Engineer: The target is a plasmid stabilization protein from Gammaproteobacteria incertae sedis: MNHYKAVFSQNAVDGLLEISDYIALDKPVKAGSFVKELTTSLKKTLSIFPYSGKVVENLDLDKEIRIFSHGSYNNYYRVLDGKQTVEVLFIFNASRDIDSLITSL

The starting nanobody, numbered sequentially along its chain, is: QVQLVETGGGLVQPGGSLRLSCTASGFISLFSELNWVRQAPGKGLEWLSGILTIGGTTYYADSVKGRFTISRDNAKNTLYLQMNSLQPDDTAVYFCAKEDLLGSEPDNPEEQYIWGQGTQVTVSS

Modelled complex:
């Protein structure tokens, strides 16, 4: 079984901080559990099935960006096969328009 | 690197109480879980309780729910386990351990943890 490692870019870490701060305004305990549930679910799924996320369409990039959804949030990631690694690039609410942000990578 | 040191173990009579402390000697990241784990004589590791650094969410194993309470003092960089209604089955070495929630999932789960050296708790008449 090929296990892919998961790494979180600084943008993804900053996104988790913003999301957890937002949740904590109302439900501080939920902020912590959300982060644990998201990271656990992502690592469990993508370590075995790194290509299971749907591809972000309409991008002209050197590398394919995929989406792993958890609740109302999307994890935008890429697969680095040579390193057996998935790299989470951004984490945003699913309603957010990310085209300009991803294009500026 | 973070180092963890447990204190507060000792001999206690059945029905008694004890509070364990775990002091960290380094930075604990915001996305961590701090845990108490024990190992009884001749047995494997048993996870008891955890607390998330962000939000302070607590988790308990069914075997200790209602008797043990995990807590944290951020100013002292210290994790606590309050143990009440102790019985001889609670005799074990108690460890604190830190897990990075953003860490990779290695083939050996123990590699994701930083462990203390443990403190002995003995419940006996």
């Amino acid at each position: 079984m090929n296990h892919y490692k998961a790494v979180f870019s600084q943008n993804a870490v900053d996104g988790l901080l913003e999301i957890s701060d937002y949740i904590a305004l109302d439900k501080p305990v939920k902020a912590g559990s959300f982060v644990k549930e998201l990271t656990t679910s992502l690592k469990k799924t993508l370590s075995i099935f790194p290509y299971s996320g749907k591809v972000v369409e309409n991008l002209d990039l050197d590398k394919e960006i995929r989406i792993f959804s958890h609740g109302s949030y999307n994890n935008y990631y890429r697969v680095l096969d040579g390193k057996q690694t998935v790299e989470v690039l951004f984490i945003f609410n699913a309603s957010r328009d990310i085209d300009s942000l991803i294009t500026s990578l | 690197q973070v180092q963890l040191v447990e204190t507060g173990g000792g001999l206690v009579q059945p029905g008694g109480s004890l509070r364990l402390s775990c002091t960290a000697s380094g930075f604990i990241s915001l996305f961590s879980e701090l845990n108490w784990v024990r190992q009884a004589p001749g047995k494997g590791l048993e996870w008891l309780s955890g607390i998330l650094t962000i939000g302070g969410t607590t988790y308990y194993a069914d075997s200790v729910k209602g008797r043990f309470t995990i807590s944290r003092d951020n100013a002292k960089n210290t994790l606590y386990l309050q143990m009440n209604s102790l019985q001889p089955d609670d005799t074990a070495v108690y460890f604190c351990a830190k897990e990075d929630l953003l860490g990779s999932e290695p083939d050996n789960p123990e590699e994701q943890y930083i462990w203390g050296q443990g403190t002995q708790v003995t419940v006996s008449s």

Analyst: Every structure and every effect on binding here is a computed prediction, not a measurement.

Engineer: What happens with serine in place of Leu52, in the binder's CDR2?

Analyst: It comes out far behind the starting design in the prediction. Leu52 rests against the target's Gly32 and Lys36, whereas the serine design has no reliable docking position. Glycine leaves room on a helix surface, and a small polar side chain probably fills it poorly. The starting design remains the template, the one new changes are made on.

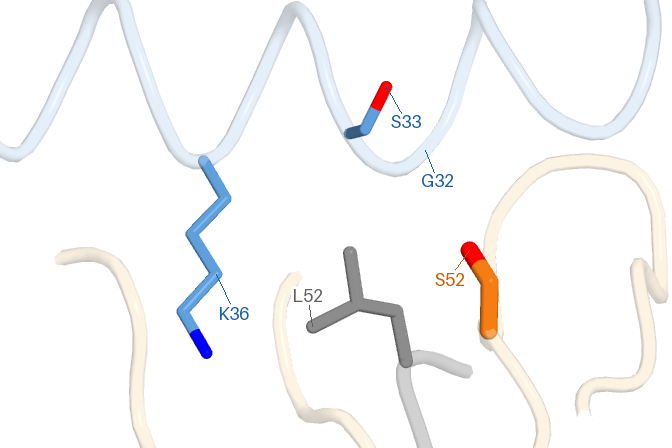
Serine in place of Leu52, with the old side chain gray, the new one orange, and target Gly32, Ser33 and Lys36 blue. Dashes in these pictures mark polar contacts in a single prediction; only those that persist from model to model count as bonds in the text.

Engineer: And leucine in place of Thr57, also in CDR2?

Analyst: The prediction is about level, so the template stays. Thr57 touches target Val29 and hydrogen-bonds to its backbone. Leucine loses the bond but touches both Val29 and Ser33, while binder Tyr59 leaves target Lys36. The gains and losses may cancel.

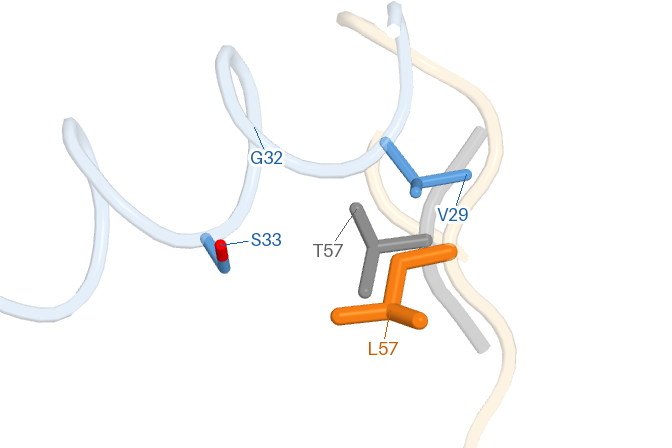
Leucine in place of Thr57, beside target Val29, Gly32 and Ser33.

Engineer: What about phenylalanine in place of Leu52, plus two CDR3 changes, phenylalanine in place of Leu101 and glutamate in place of Asp107?

Analyst: That design falls behind in the prediction. Both rings keep the leucines' contacts, Phe52 adds target Ser33, and Glu107 sits more fully against target His3. Target Lys36 gains a salt bridge with binder Glu99 but loses Tyr59. These contacts don't explain the setback, and no single change can be blamed.

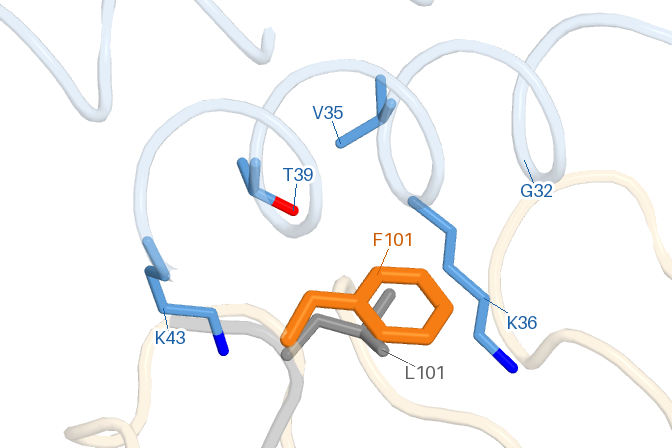
Phenylalanine in place of Leu101, near target Lys36, Thr39 and Lys43.

Engineer: How does isoleucine in place of Thr57 fare?

Analyst: It comes out behind. Isoleucine lacks the hydroxyl for threonine's bond to target Val29, and no dependable binding arrangement emerges. Since leucine loses that bond without cost, the trouble may be isoleucine's shape, with extra bulk on a branch near the backbone.

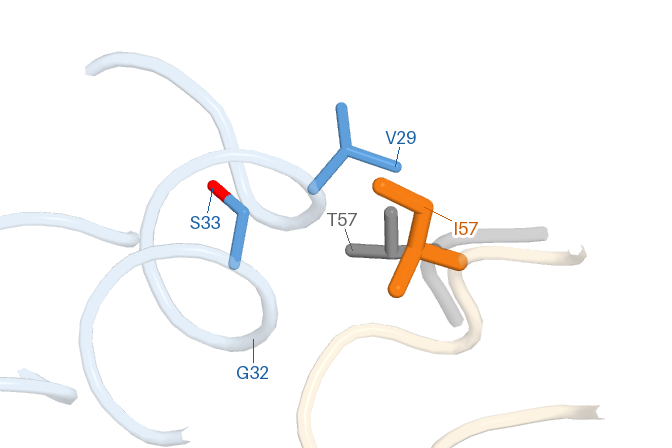
Isoleucine in place of Thr57, with target Val29, Gly32 and Ser33.

Engineer: And isoleucine in place of Glu105, in CDR3?

Analyst: This comes out ahead in the prediction and becomes the template. Glu105 has no steady partner, while isoleucine lies against target Lys43 and Lys44. Lysine carries its charge on a long hydrocarbon stem, which plausibly suits a nonpolar neighbour.

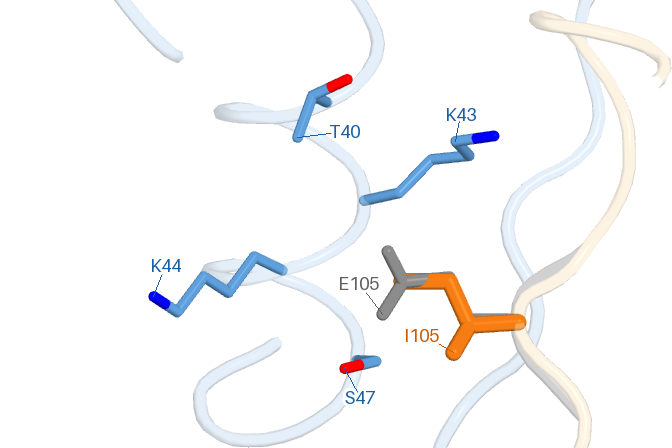
Isoleucine in place of Glu105, near target Lys43 and Lys44.

Engineer: What does leucine in place of Ile54 do in CDR2?

Analyst: It finishes roughly even and isn't kept. Ile54 touches target Ser20, while leucine meets Ala31 and Gly32. Binder Leu52 gains target Ser33 and Leu102 gains target Leu16, but Thr57 loses its packing against target Val29. A similar hydrophobic side chain seems just to redistribute contacts.

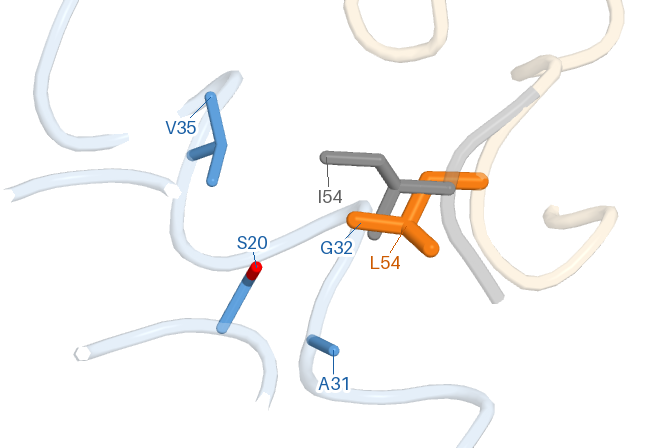
Leucine in place of Ile54, among target Ser20, Ala31, Gly32 and Val35.

Engineer: Suppose we combine phenylalanine in place of Leu30 in CDR1, asparagine in place of Thr57, and arginine in place of Gly103 in CDR3.

Analyst: The prediction puts that ahead, and all three enter the template. Phe30 settles against target Leu17, which leucine only grazes. Asn57 keeps threonine's contacts with target Val29, adds Gly32 and hydrogen-bonds to Ser33, as suits an amide that can both donate and accept. Arg103 retains glycine's backbone bond to target Lys43. This design alone can't apportion the credit.

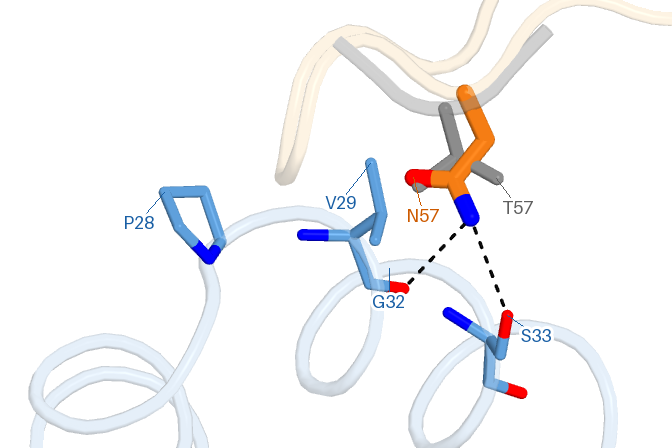
Asparagine in place of Thr57, with target Pro28, Val29, Gly32 and Ser33.

Engineer: What about glutamate in place of Ile105, restoring the starting residue?

Analyst: It comes out ahead and is carried forward. In this template Ile105 only brushes target Lys43, whereas glutamate forms a salt bridge with target Lys5. Binder Ser104 also gains target Ala6 and Lys43, and Pro106 gains target His3. The preference at 105 has reversed, perhaps because the intervening changes reposition CDR3 so the charge can find a partner.

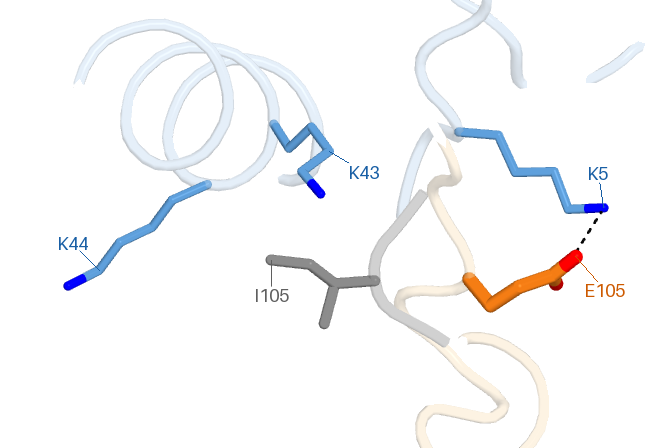
Glutamate in place of Ile105, with target Lys5, Lys43 and Lys44.

Engineer: And asparagine in place of Ile54?

Analyst: That lands far behind in the prediction. Ile54 now lies against target Ala31 and Gly32, and asparagine merely skims them, along with Ser20 and Val35. Binder Asn57 also loses its packing against target Val29 and its bond to Ser33. An amide probably suits this largely nonpolar patch poorly.

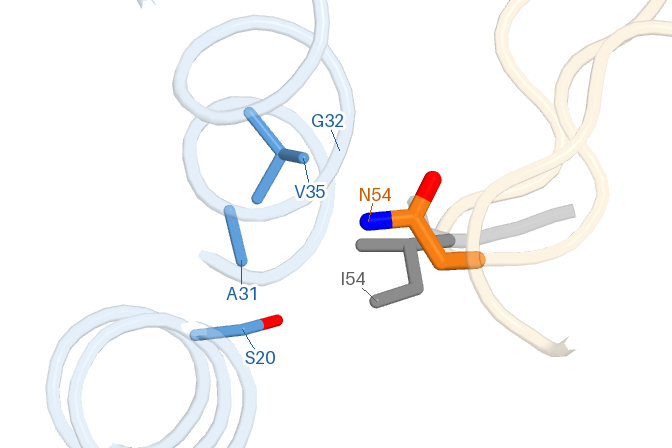
Asparagine in place of Ile54, among target Ser20, Ala31, Gly32 and Val35.

Engineer: How about serine in place of Asn57?

Analyst: Serine comes out behind. It keeps the hydrogen bond to the backbone of target Val29, but gives up the packing against Val29 and Gly32 and the bond to Ser33. Asparagine's longer reach appears to matter.

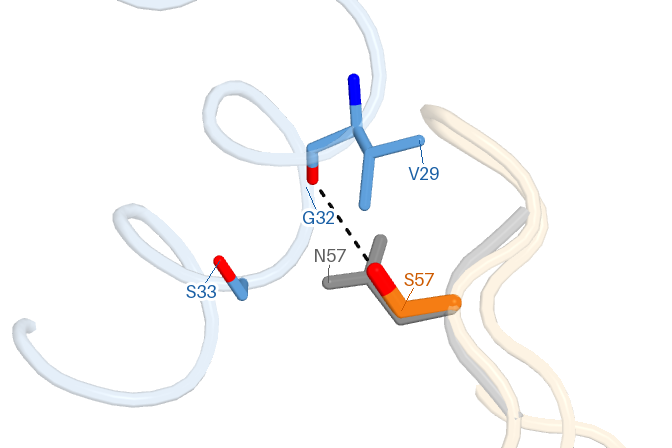
Serine in place of Asn57, beside target Val29, Gly32 and Ser33.

Engineer: What happens with threonine in place of Leu52?

Analyst: The prediction places it far behind. Where leucine covers target Gly32 and Lys36, threonine yields no trustworthy complex. As with serine, a short polar side chain seems unable to replace that hydrophobic cover.

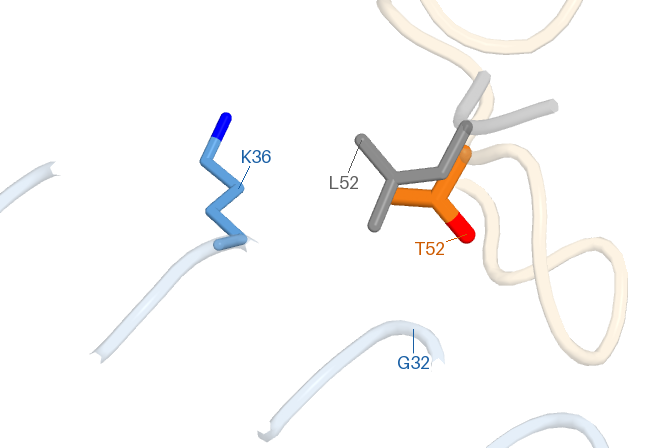
Threonine in place of Leu52, laid onto the earlier design's pose beside target Gly32 and Lys36.

Engineer: Take leucine in place of Phe31 in CDR1, with glycine in place of Arg103 and proline in place of Ser104 in CDR3.

Analyst: Together they come out far behind. Leu31 keeps target Leu17 and Val35 but misses Leu16. Gly103 preserves the backbone bond to target Lys43. Proline, which cannot donate a hydrogen bond, still touches target Lys5 but loses serine's bond to Ala6 and its packing against Ala6 and Lys43. Binder Glu105's salt bridge goes too. Either loop could be responsible.

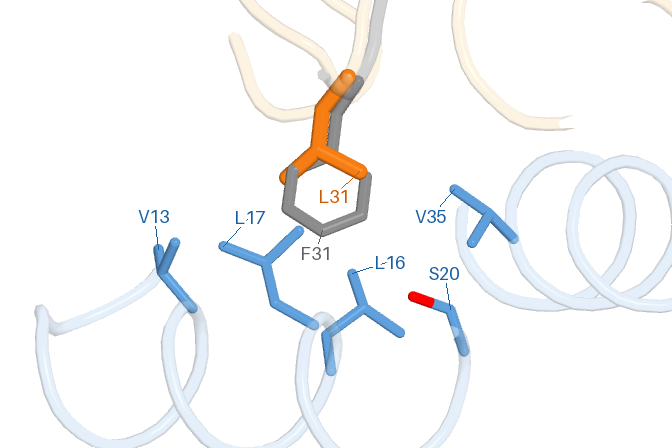
Leucine in place of Phe31, facing target Leu16, Leu17 and Val35.

Engineer: And serine in place of Asn57, with leucine in place of Glu99 in CDR3 and glycine in place of Arg103?

Analyst: This design is far behind in the prediction. Ser57 holds only the bond to target Val29. Glu99 scarcely reaches target Lys43, and leucine finds no steady partner. Gly103 keeps its backbone bond, yet binder Ser104 lets go of target Ala6 and Lys43. Ser57 alone costs less, so one or both CDR3 changes probably contribute, perhaps by altering the loop's shape.

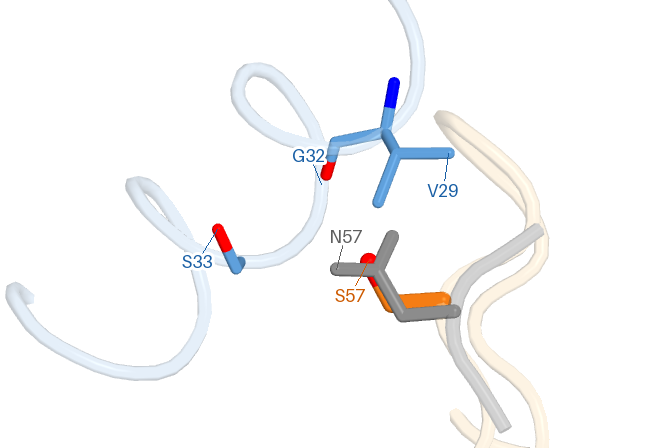
Serine in place of Asn57, with target Val29, Gly32 and Ser33.

Engineer: What of methionine in place of Phe31, with tyrosine in place of Leu101 and alanine in place of Pro106 in CDR3?

Analyst: It falls far behind. In the template, Phe31 meets target Leu16, Leu17 and Val35, Leu101's backbone bonds to target Lys43, and Pro106 touches target His3, Lys5 and Ser47. The new design can't be placed with confidence, so the contacts can't show which change matters.

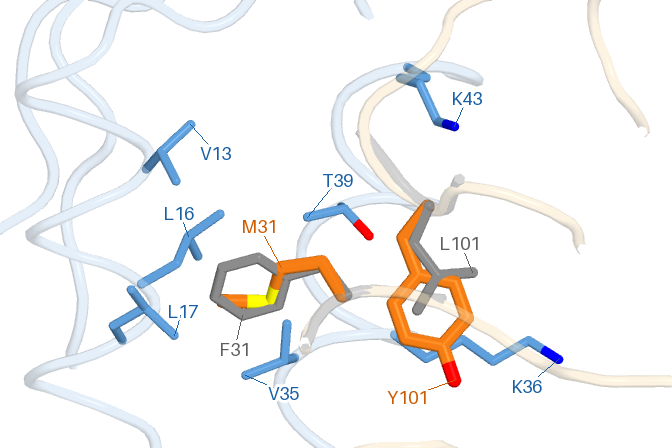
Methionine in place of Phe31 and tyrosine in place of Leu101, near target Leu16, Leu17, Val35 and Lys43.

Engineer: And phenylalanine in place of Leu101 by itself?

Analyst: Far behind in the prediction. Leucine bonds to target Lys43 through its backbone, which phenylalanine could do in principle, yet no reliable complex appears. The rigid ring may not fit the available space.

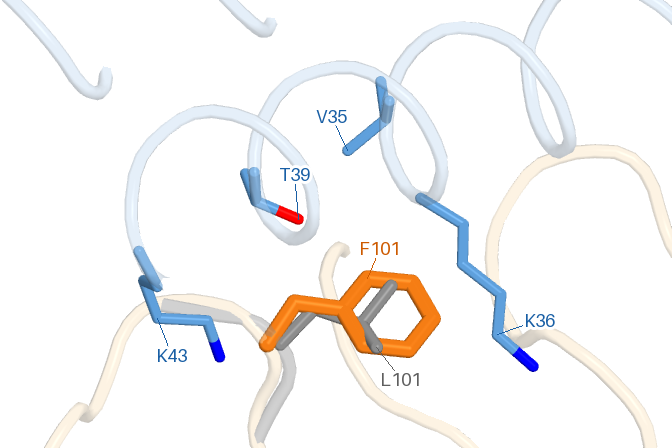
Phenylalanine in place of Leu101, with target Val35, Lys36, Thr39 and Lys43.

Engineer: How does tryptophan in place of Ile54 do?

Analyst: It comes out behind. Tryptophan keeps target Gly32 and trades Ala31 for Val35, while binder Asn57 loses its packing against target Val29 and its bond to Ser33. The large ring may disturb its neighbour.

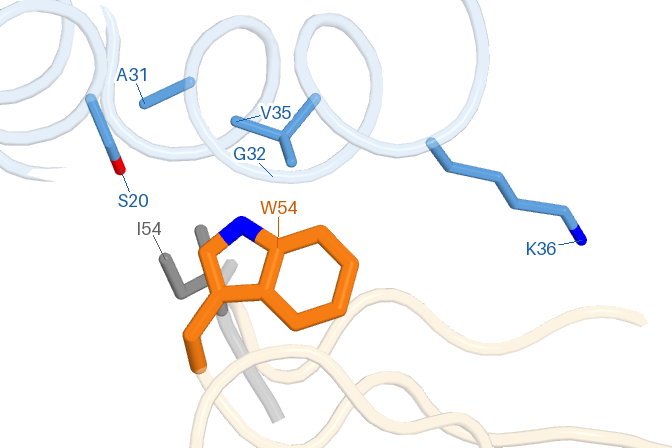
Tryptophan in place of Ile54, near target Ala31, Gly32 and Val35.

Engineer: And histidine in place of Asn57?

Analyst: The prediction leaves it behind the template. Histidine touches target Val29 and Ser33 but makes neither of asparagine's hydrogen bonds and misses Gly32. Its ring probably can't place polar atoms where the amide does, and binder Leu52's new contact with target Ser33 doesn't compensate.

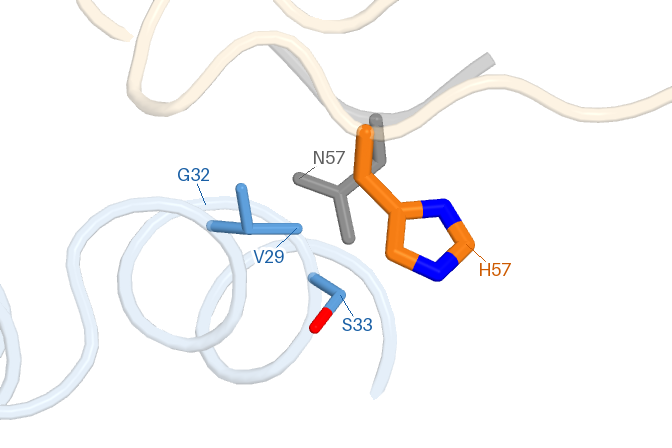
Histidine in place of Asn57, beside target Val29, Gly32 and Ser33.

Engineer: Which design is best overall?

Analyst: The one with Phe30, Asn57 and Arg103, and glutamate restored at 105. It comes out far ahead of the start in the prediction, with a confidently modelled interface: QVQLVETGGGLVQPGGSLRLSCTASGFISFFSELNWVRQAPGKGLEWLSGILTIGGNTYYADSVKGRFTISRDNAKNTLYLQMNSLQPDDTAVYFCAKEDLLRSEPDNPEEQYIWGQGTQVTVSS

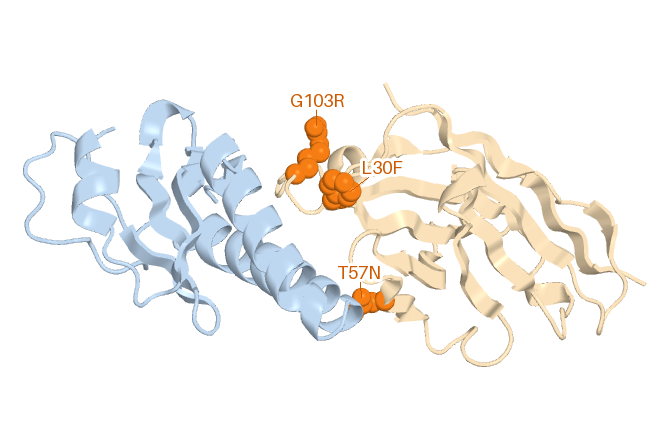
The whole final complex, with the target pale blue, the binder pale orange, and side chains that differ from the start as orange spheres.

Engineer: So what does this target want from a binder?

Analyst: The predictions favor well-sized hydrophobic side chains against its helices. Binder Phe30 and Phe31 cover the patch formed by target Leu16, Leu17 and Val35, though neither is changed alone. Around target Gly32, they favor leucine at 52 and isoleucine or leucine at 54. Asparagine at 57 bonds to both target Val29 and Ser33, while binder Glu33 and Tyr59 engage target Lys36.

In CDR3, they favor Leu101 and Arg103 offering their backbones to target Lys43, with Leu102 against target Phe8 and Val13. Binder Ser104, Pro106 and Asp107 meet the target's His3, Lys5 and Ala6, and glutamate is preferred at 105 when it can reach that lysine.

The predictions argue against small polar residues at 52, asparagine or tryptophan at 54, isoleucine, serine or histidine at 57, and phenylalanine at 101. Combinations that pull Ser104 away from target Ala6 also fare poorly.